The target was a tissue metalloprotease inhibitor from the hookworm Ancylostoma, or possibly one domain of it: MRVAIVFIACFAVAHACKCEKKPRPPLEKLLCQSQFVTHAKVTKKRIDGYFIYYDLEHKEVYKPKDRSIPIELFSWREKENCGVPDLEEGKEYLIGGKVTDYGDGDLVISVSRCDLLRNWTDVSGEEKKLLGTFKCENQS

The starting binder was a nanobody of 113 residues: EVQLVESGGGVVQPGGSLRLSCVASRITIKTRMMAWYRQTPGNQRDWLATILENGKGLYADSVKGRFTVSRDNAKNTVYLQMNSLRPEDTALYYCRDQAKHYWGQGTLVTVSS

Predicted complex (target, then binder):
Amino acid sequence: MRVAIVFIACFAVAHACKCEKKPRPPLEKLLCQSQFVTHAKVTKKRIDGYFIYYDLEHKEVYKPKDRSIPIELFSWREKENCGVPDLEEGKEYLIGGKVTDYGDGDLVISVSRCDLLRNWTDVSGEEKKLLGTFKCENQS
Amino acid sequence: EVQLVESGGGVVQPGGSLRLSCVASRITIKTRMMAWYRQTPGNQRDWLATILENGKGLYADSVKGRFTVSRDNAKNTVYLQMNSLRPEDTALYYCRDQAKHYWGQGTLVTVSS
């Protein structure tokens, strides 16, 4: 009498961040893909809707060497946008990502899950040597 | 210098509608995520909505289904269409470049019977 089989596809389609399904590139490749690279301490975290802002204390900026970068780091919050919601205040990281220059003298730095992001305590002495010496063939 | 100028606020009855405008100068909104916030006295500014570069709108739960963010790239203007307004929507409304901390002076919306 009443067999209406309604196939409701409940789409919780979390479009997972695609780069997380692949092996991470080696450090040198991530360094060269990055527009900024910094050893920094996170001093403040602010969540704002779908976005997260981290204040950074830059311990050493490896790239670029010829200009300063802002202390505020921008990220998406959610994983489907490759966001980085899980940096902790008081902890130090190796961070590399994108620099956006809007042409008004204000730069924005941002990071995604697909970019360079490491706990500083996991960065080996040999990797720290690479941070001081790496060279890239970009911009040829 | 970047300027964002909000307008369109006013007094409206509960259940009414308003459309806010934010005219930008010295930046091109087409390549940016533009956002709306509101502030009540004694509180921090609350995020309401963001329009992405591709035109998709993101919304806070408190306004989803009632508010719509849009833009007109030719006029360099962002809009917030506010429908089914409630007394708790009374606030000073600001627009912003989501990735930066540029704020306008805001436009006041008062919802009262």

The site lay mostly on target strands, with aromatic residues (Y50, F51, Y53, F74, W76, Y102) among acidic ones (D48, E72, D106). The nanobody's M33, W47, T50, L52 and L58 covered the patch formed by Y50, F51, F74 and W76. Its Y37 and R96 engaged D48, while other CDR3 residues reached target Y53, E72, Y102, D106 and V108.

All structures and binding effects described here were computed, not measured. Numbering is sequential along each chain and follows no antibody scheme. Each mutant was made from, and compared with, the best design so far, called the incumbent.

## Mutant 1: L58I and Y102H

Pairing L58I in CDR2 with Y102H in CDR3 left predicted affinity about the same. Isoleucine kept the contacts with target Y50 and W76 and added F51, while histidine gave up the tyrosine's hydrogen bond to target D106. The effects may have cancelled, or both may have been small. The starting design stayed the incumbent.

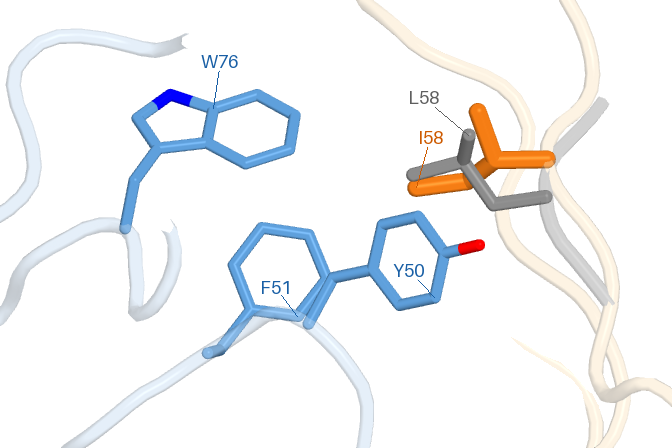
L58I beside target Y50, F51 and W76, with the old side chain gray, the new one orange and target residues blue. The close-ups each come from a single predicted structure, whose polar contacts are dashed; some don't hold up in repeat predictions, and the text doesn't count them.

## Mutant 2: A99N and K100F

With A99N and K100F in CDR3, predicted binding was far stronger. Asparagine stayed against target V108 and added a hydrogen bond to Y53, which alanine's methyl group could not make. Phenylalanine lost the lysine's salt bridge to D106 but lay against target Y102, D106, V108 and now L107, suggesting that this surface suited a nonpolar ring.

Elsewhere, binder Q98 gained a hydrogen bond to target D48, binder H101 lost its hold on E72, and binder R96 came near the similarly charged target R46. Neither mutation could take sole credit, and both were carried forward.

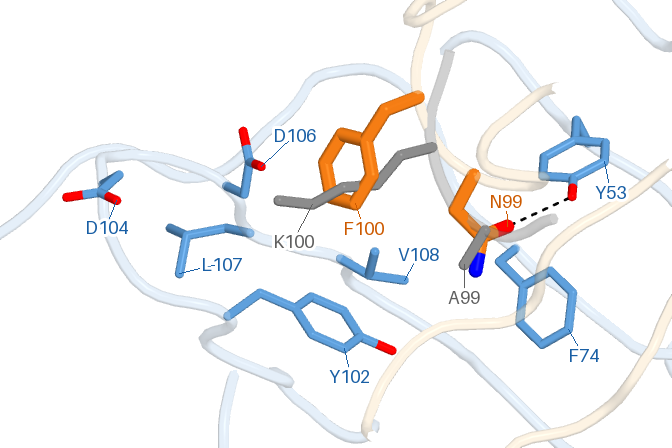
A99N and K100F among target Y53, Y102, D106, L107 and V108.

## Mutant 3: R96L

R96L in CDR3 was expected to reduce affinity. Leucine removed the positive charge near target R46, but it also lost the salt bridge to D48 and found no lasting contact of its own. The attraction apparently outweighed the repulsion, and arginine stayed.

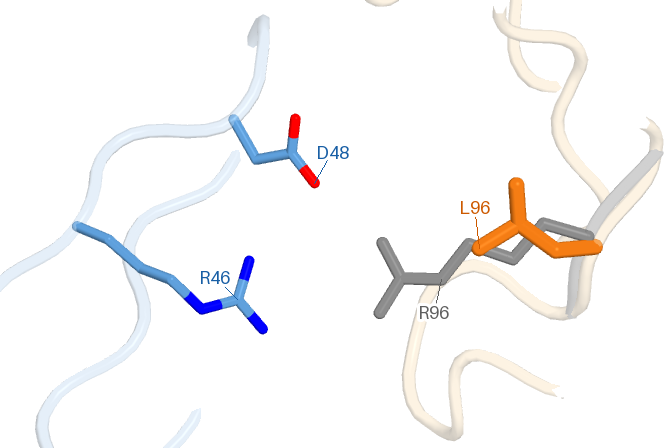
R96L next to target R46 and D48.

## Mutant 4: L52K and L58V

The CDR2 pair L52K and L58V came out far behind in the prediction. Both leucines had rested on target W76, with L58 also touching Y50, and the mutant could not be placed reliably on the target. A charge and a shorter side chain plausibly covered these rings poorly, though their effects could not be separated.

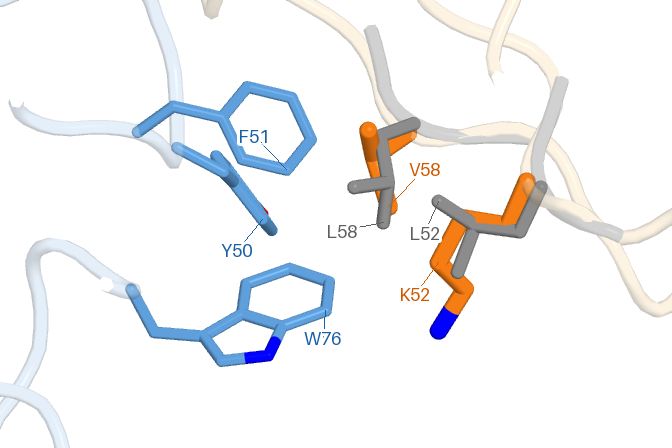
L52K and L58V with target Y50, F51 and W76.

## Mutant 5: F100D

Predicted affinity was far lower with F100D, and no dependable binding geometry emerged. Phenylalanine had covered target Y102, D106, L107 and V108. Aspartate probably sacrificed that packing while bringing a negative charge toward the acidic D106.

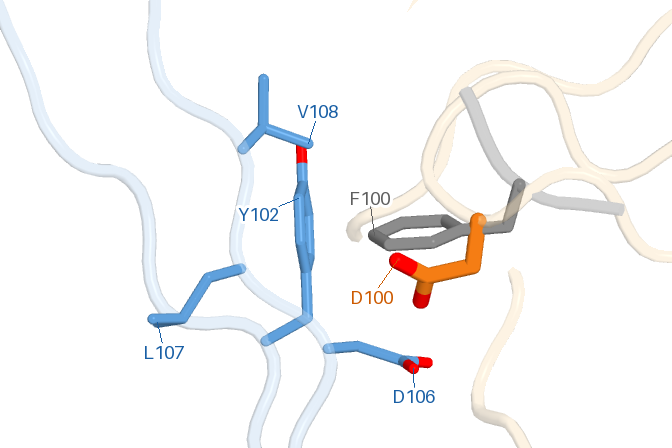
F100D laid onto the incumbent's pose, near target Y102, D106, L107 and V108.

## Mutant 6: F100L and Y102T

Together, F100L and Y102T made predicted binding much weaker. Leucine reached only target D106, and threonine lost the binder tyrosine's hydrogen bond and packing with that residue. Binder T31 also left target Y102, and the salt bridge from binder R96 to D48 broke. Replacing both rings with smaller groups seemed to loosen the wider interface.

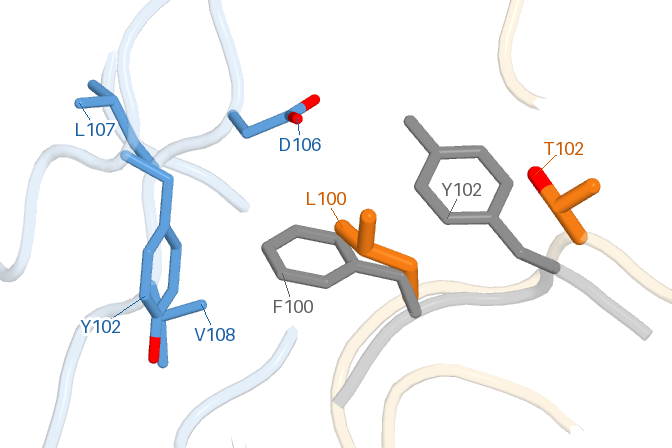
Binder mutations F100L and Y102T facing target Y102, D106, L107 and V108.

## Mutant 7: R32F and F100M

R32F in CDR1, combined with F100M, was expected to reduce affinity sharply. In the incumbent, R32 and F100 both touched target Y102 and D106, and the arginine formed a salt bridge with D106. The mutant's position on the target was uncertain, so the lost charge, the lost ring at 100 or both could have been responsible.

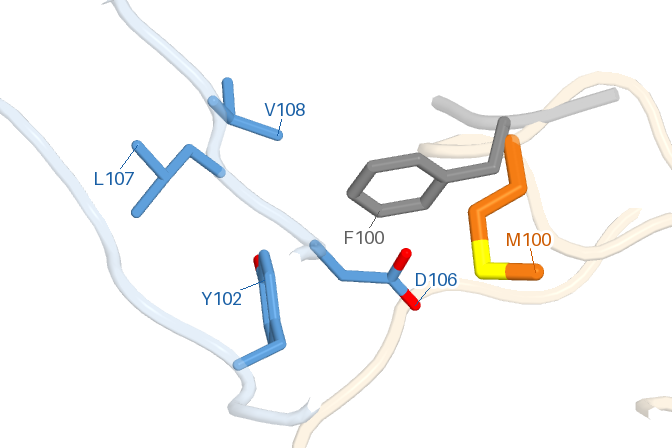
F100M superimposed on the incumbent's pose, with target Y102, D106, L107 and V108.

## Mutant 8: L52Y and Y59F

The mutant carrying L52Y and Y59F in CDR2 had far lower predicted affinity and yielded no convincing complex. Binder L52 had sat against target W76, whereas Y59 only grazed Y50. A poor fit for the bulkier tyrosine at 52 was therefore the likelier cause, although it was not tested alone.

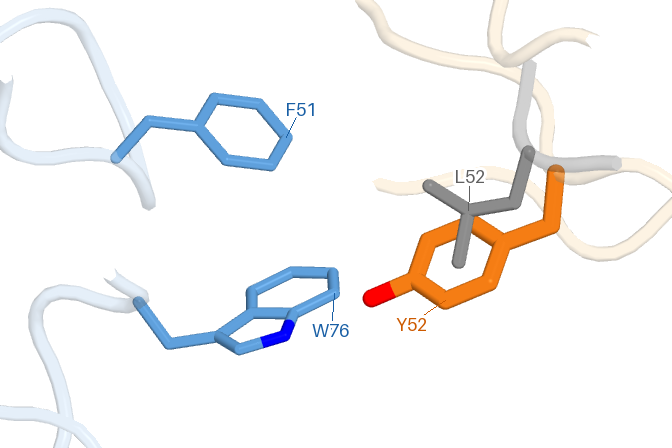
L52Y beside target F51 and W76.

## Mutant 9: T31R and N99G

Predicted binding was far weaker with T31R in CDR1 and N99G in CDR3. Threonine had touched target Y102, and asparagine had hydrogen-bonded to Y53 while contacting V108. The new contacts could not be modelled with confidence. Glycine removes a side chain and frees the backbone, so it may have unsettled CDR3, but this pair alone could not establish that.

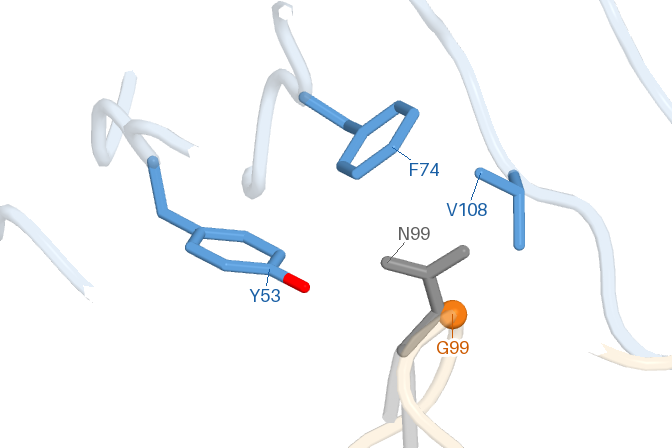
N99G near target Y53, F74 and V108.

## Mutant 10: L58Y and Y102V

L58Y with Y102V came out well behind the incumbent in the prediction. The new tyrosine still met target Y50 and W76, but valine lost the hydrogen bond and packing with D106. Binder N99 picked up target F74, while F100 slipped off L107. Mutant 1 had lost the same hydrogen bond at no net cost, so the contacts did not fully explain such a large drop.

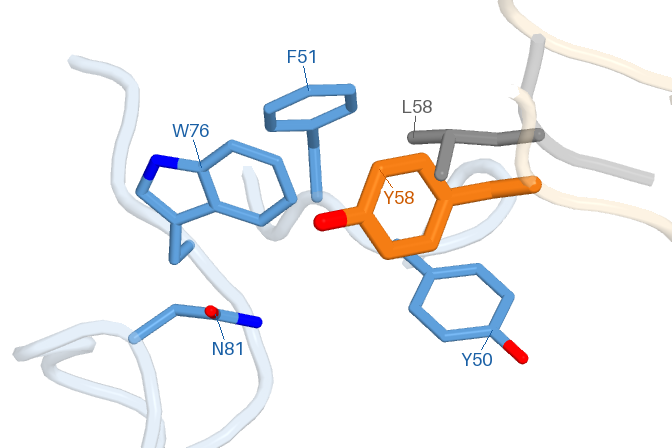
L58Y among target Y50, F51, W76 and N81.

## Mutant 11: T50S and Y59W

Two CDR2 mutations, T50S and Y59W, lowered predicted affinity. Serine touched target F51 as threonine had, and tryptophan, like the tyrosine before it, only brushed target Y50. The contacts offered no clear explanation.

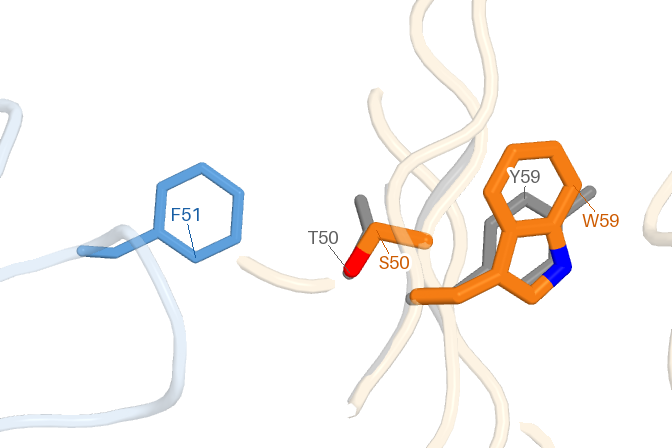
T50S and Y59W shown with target F51.

## Mutant 12: L52S

On its own, L52S made predicted binding much weaker, leaving no trustworthy placement on the target. Small, polar serine would be a poor substitute for leucine against the broad ring of target W76. With the lysine and tyrosine mutants, this suggested that position 52 needed a nonpolar side chain of about leucine's size and shape.

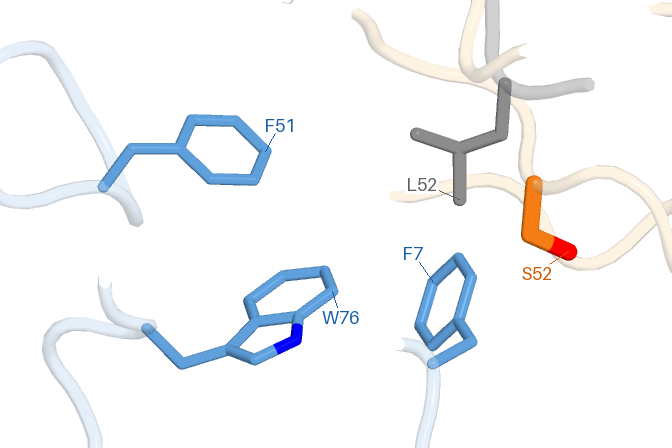
L52S with target F7, F51 and W76.

## Mutant 13: I27Y and L58I

Combining I27Y in CDR1 with L58I was expected to reduce affinity. Position 27 lost its faint contact with target D106, while I58 again added F51 to Y50 and W76. L58I had been part of a neutral pair earlier, which pointed tentatively to I27Y, though the background differed and the lost contact was slight.

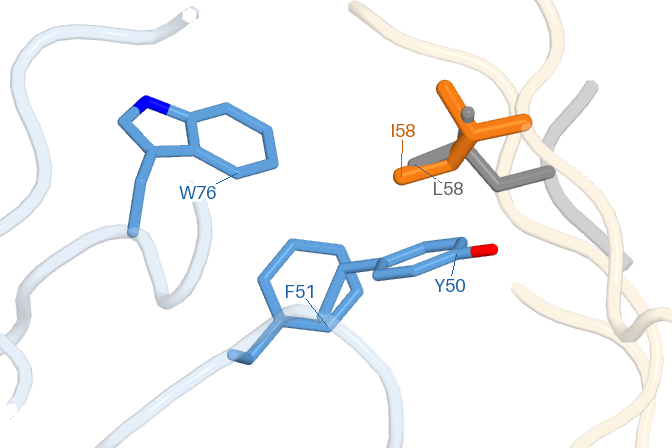
L58I against target Y50, F51 and W76.

## Mutant 14: F100R

F100R came out far behind in the prediction. Arginine formed salt bridges with target D104 and D106 but abandoned target Y102, L107 and V108. Binder R32 and Y102 also lost their polar bonds to D106, as did Q98 to D48. The new charge pairs apparently could not repay the lost packing and the disruption around them.

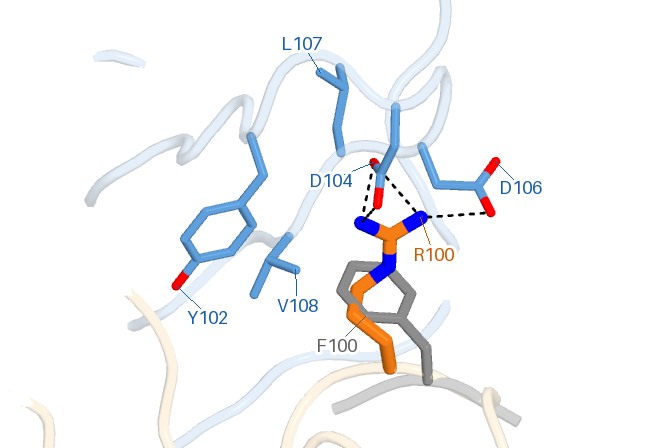
F100R among target Y102, D104, D106, L107 and V108.

## Mutant 15: T31R

Predicted affinity was higher with T31R alone. Arginine lay against target Y102, as threonine had. Binder L58 gained target F51 and Q98 gained a hydrogen bond to the backbone of D48, while binder T50 and F100 lost F51 and L107, respectively.

A long, positive side chain may suit an aromatic ring with acidic neighbours, although no new salt bridge appeared. T31R joined A99N and K100F in the incumbent, and the result implicated N99G in the setback of mutant 9.

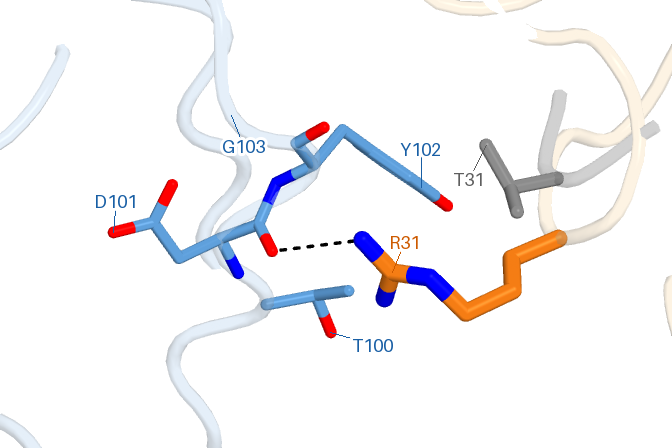
T31R beside target T100, D101, Y102 and G103.

## Mutant 16: H101N

H101N in CDR3 came out about level with the new incumbent in the prediction and was not kept. Histidine had only skimmed target R46 and E72, and asparagine made no persistent contact, so there was probably little to lose. Target F51 gained a contact with binder L52 and lost one with Q98.

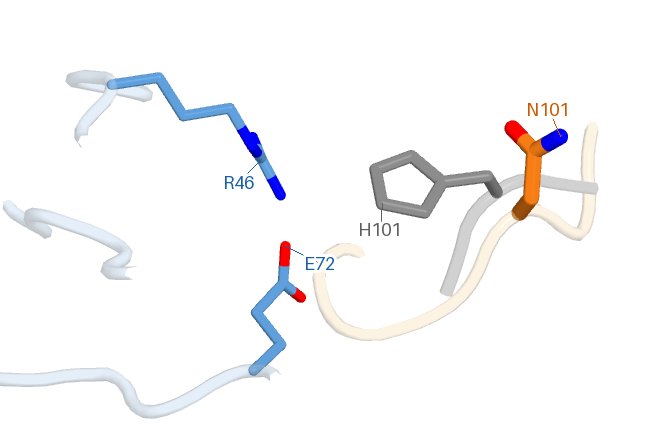
H101N near target R46 and E72.

## Mutant 17: L52Q and Q98K

With L52Q and Q98K, predicted binding was far weaker, and the bound arrangement was unresolved. Binder Q98 had touched target F51 and hydrogen-bonded to the D48 backbone and, through its own backbone, to Y53. Lysine may have disturbed this network, but replacing the leucine on target W76 with polar glutamine could have been enough.

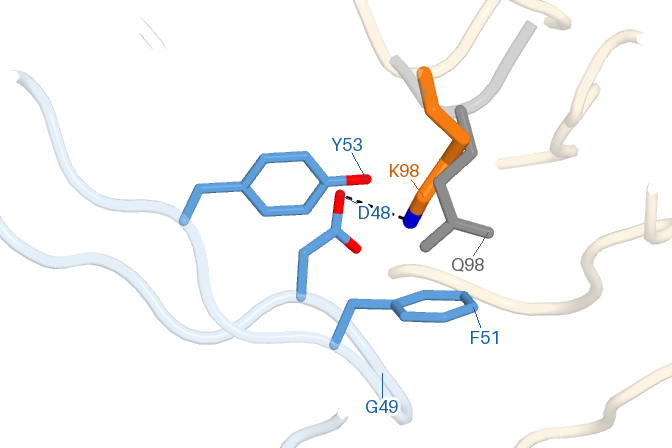
Q98K with target D48, G49, F51 and Y53.

## Mutant 18: F100Y

F100Y was expected to reduce affinity greatly. Tyrosine kept target D106 and V108 and hydrogen-bonded to the L107 backbone, but it lost contact with target Y102. Binder Q98 traded its hydrogen bond to the D48 backbone for one to Y53. Accommodating the extra hydroxyl may have shifted the ring and its loop, and phenylalanine stayed.

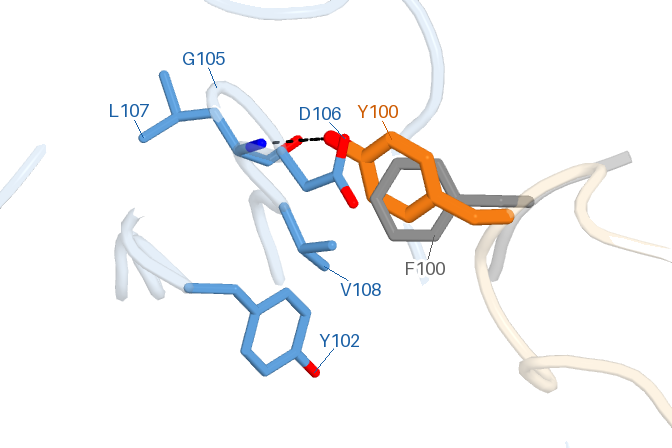
F100Y among target Y102, G105, D106, L107 and V108.

## The final design

The best design was mutant 15, which carried T31R, A99N and K100F and had far higher predicted affinity than the start, with a confidently modelled interface: EVQLVESGGGVVQPGGSLRLSCVASRITIKRRMMAWYRQTPGNQRDWLATILENGKGLYADSVKGRFTVSRDNAKNTVYLQMNSLRPEDTALYYCRDQNFHYWGQGTLVTVSS

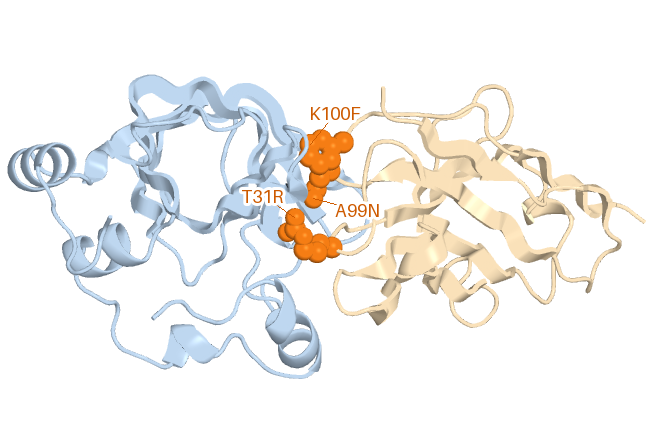
The final complex, with the target pale blue, the binder pale orange and the side chains that differ from the start as orange spheres.

## What this target wants

Around target Y102, D106 and V108, the predictions favored phenylalanine at binder position 100, supported by arginine at 31 on the target's tyrosine and arginine at 32 paired with D106. Around target D48 and Y53, they favored a polar network: a salt bridge from R96 and hydrogen bonds from Y37, Q98 and N99. On the aromatic patch they favored nonpolar cover, most clearly leucine at 52 against target W76, alongside binder M33, W47 and L58. The evidence was firmest at 31, 52, 96 and 100, each of which was mutated alone, whereas M33, Y37 and W47 were never varied.

The predictions argued against polar or bulky replacements at 52, losing the arginine at 96, glycine at 99, and a charge or even an added hydroxyl at 100. At that position, new salt bridges and hydrogen bonds did not make up for the loss of a well-seated phenyl ring.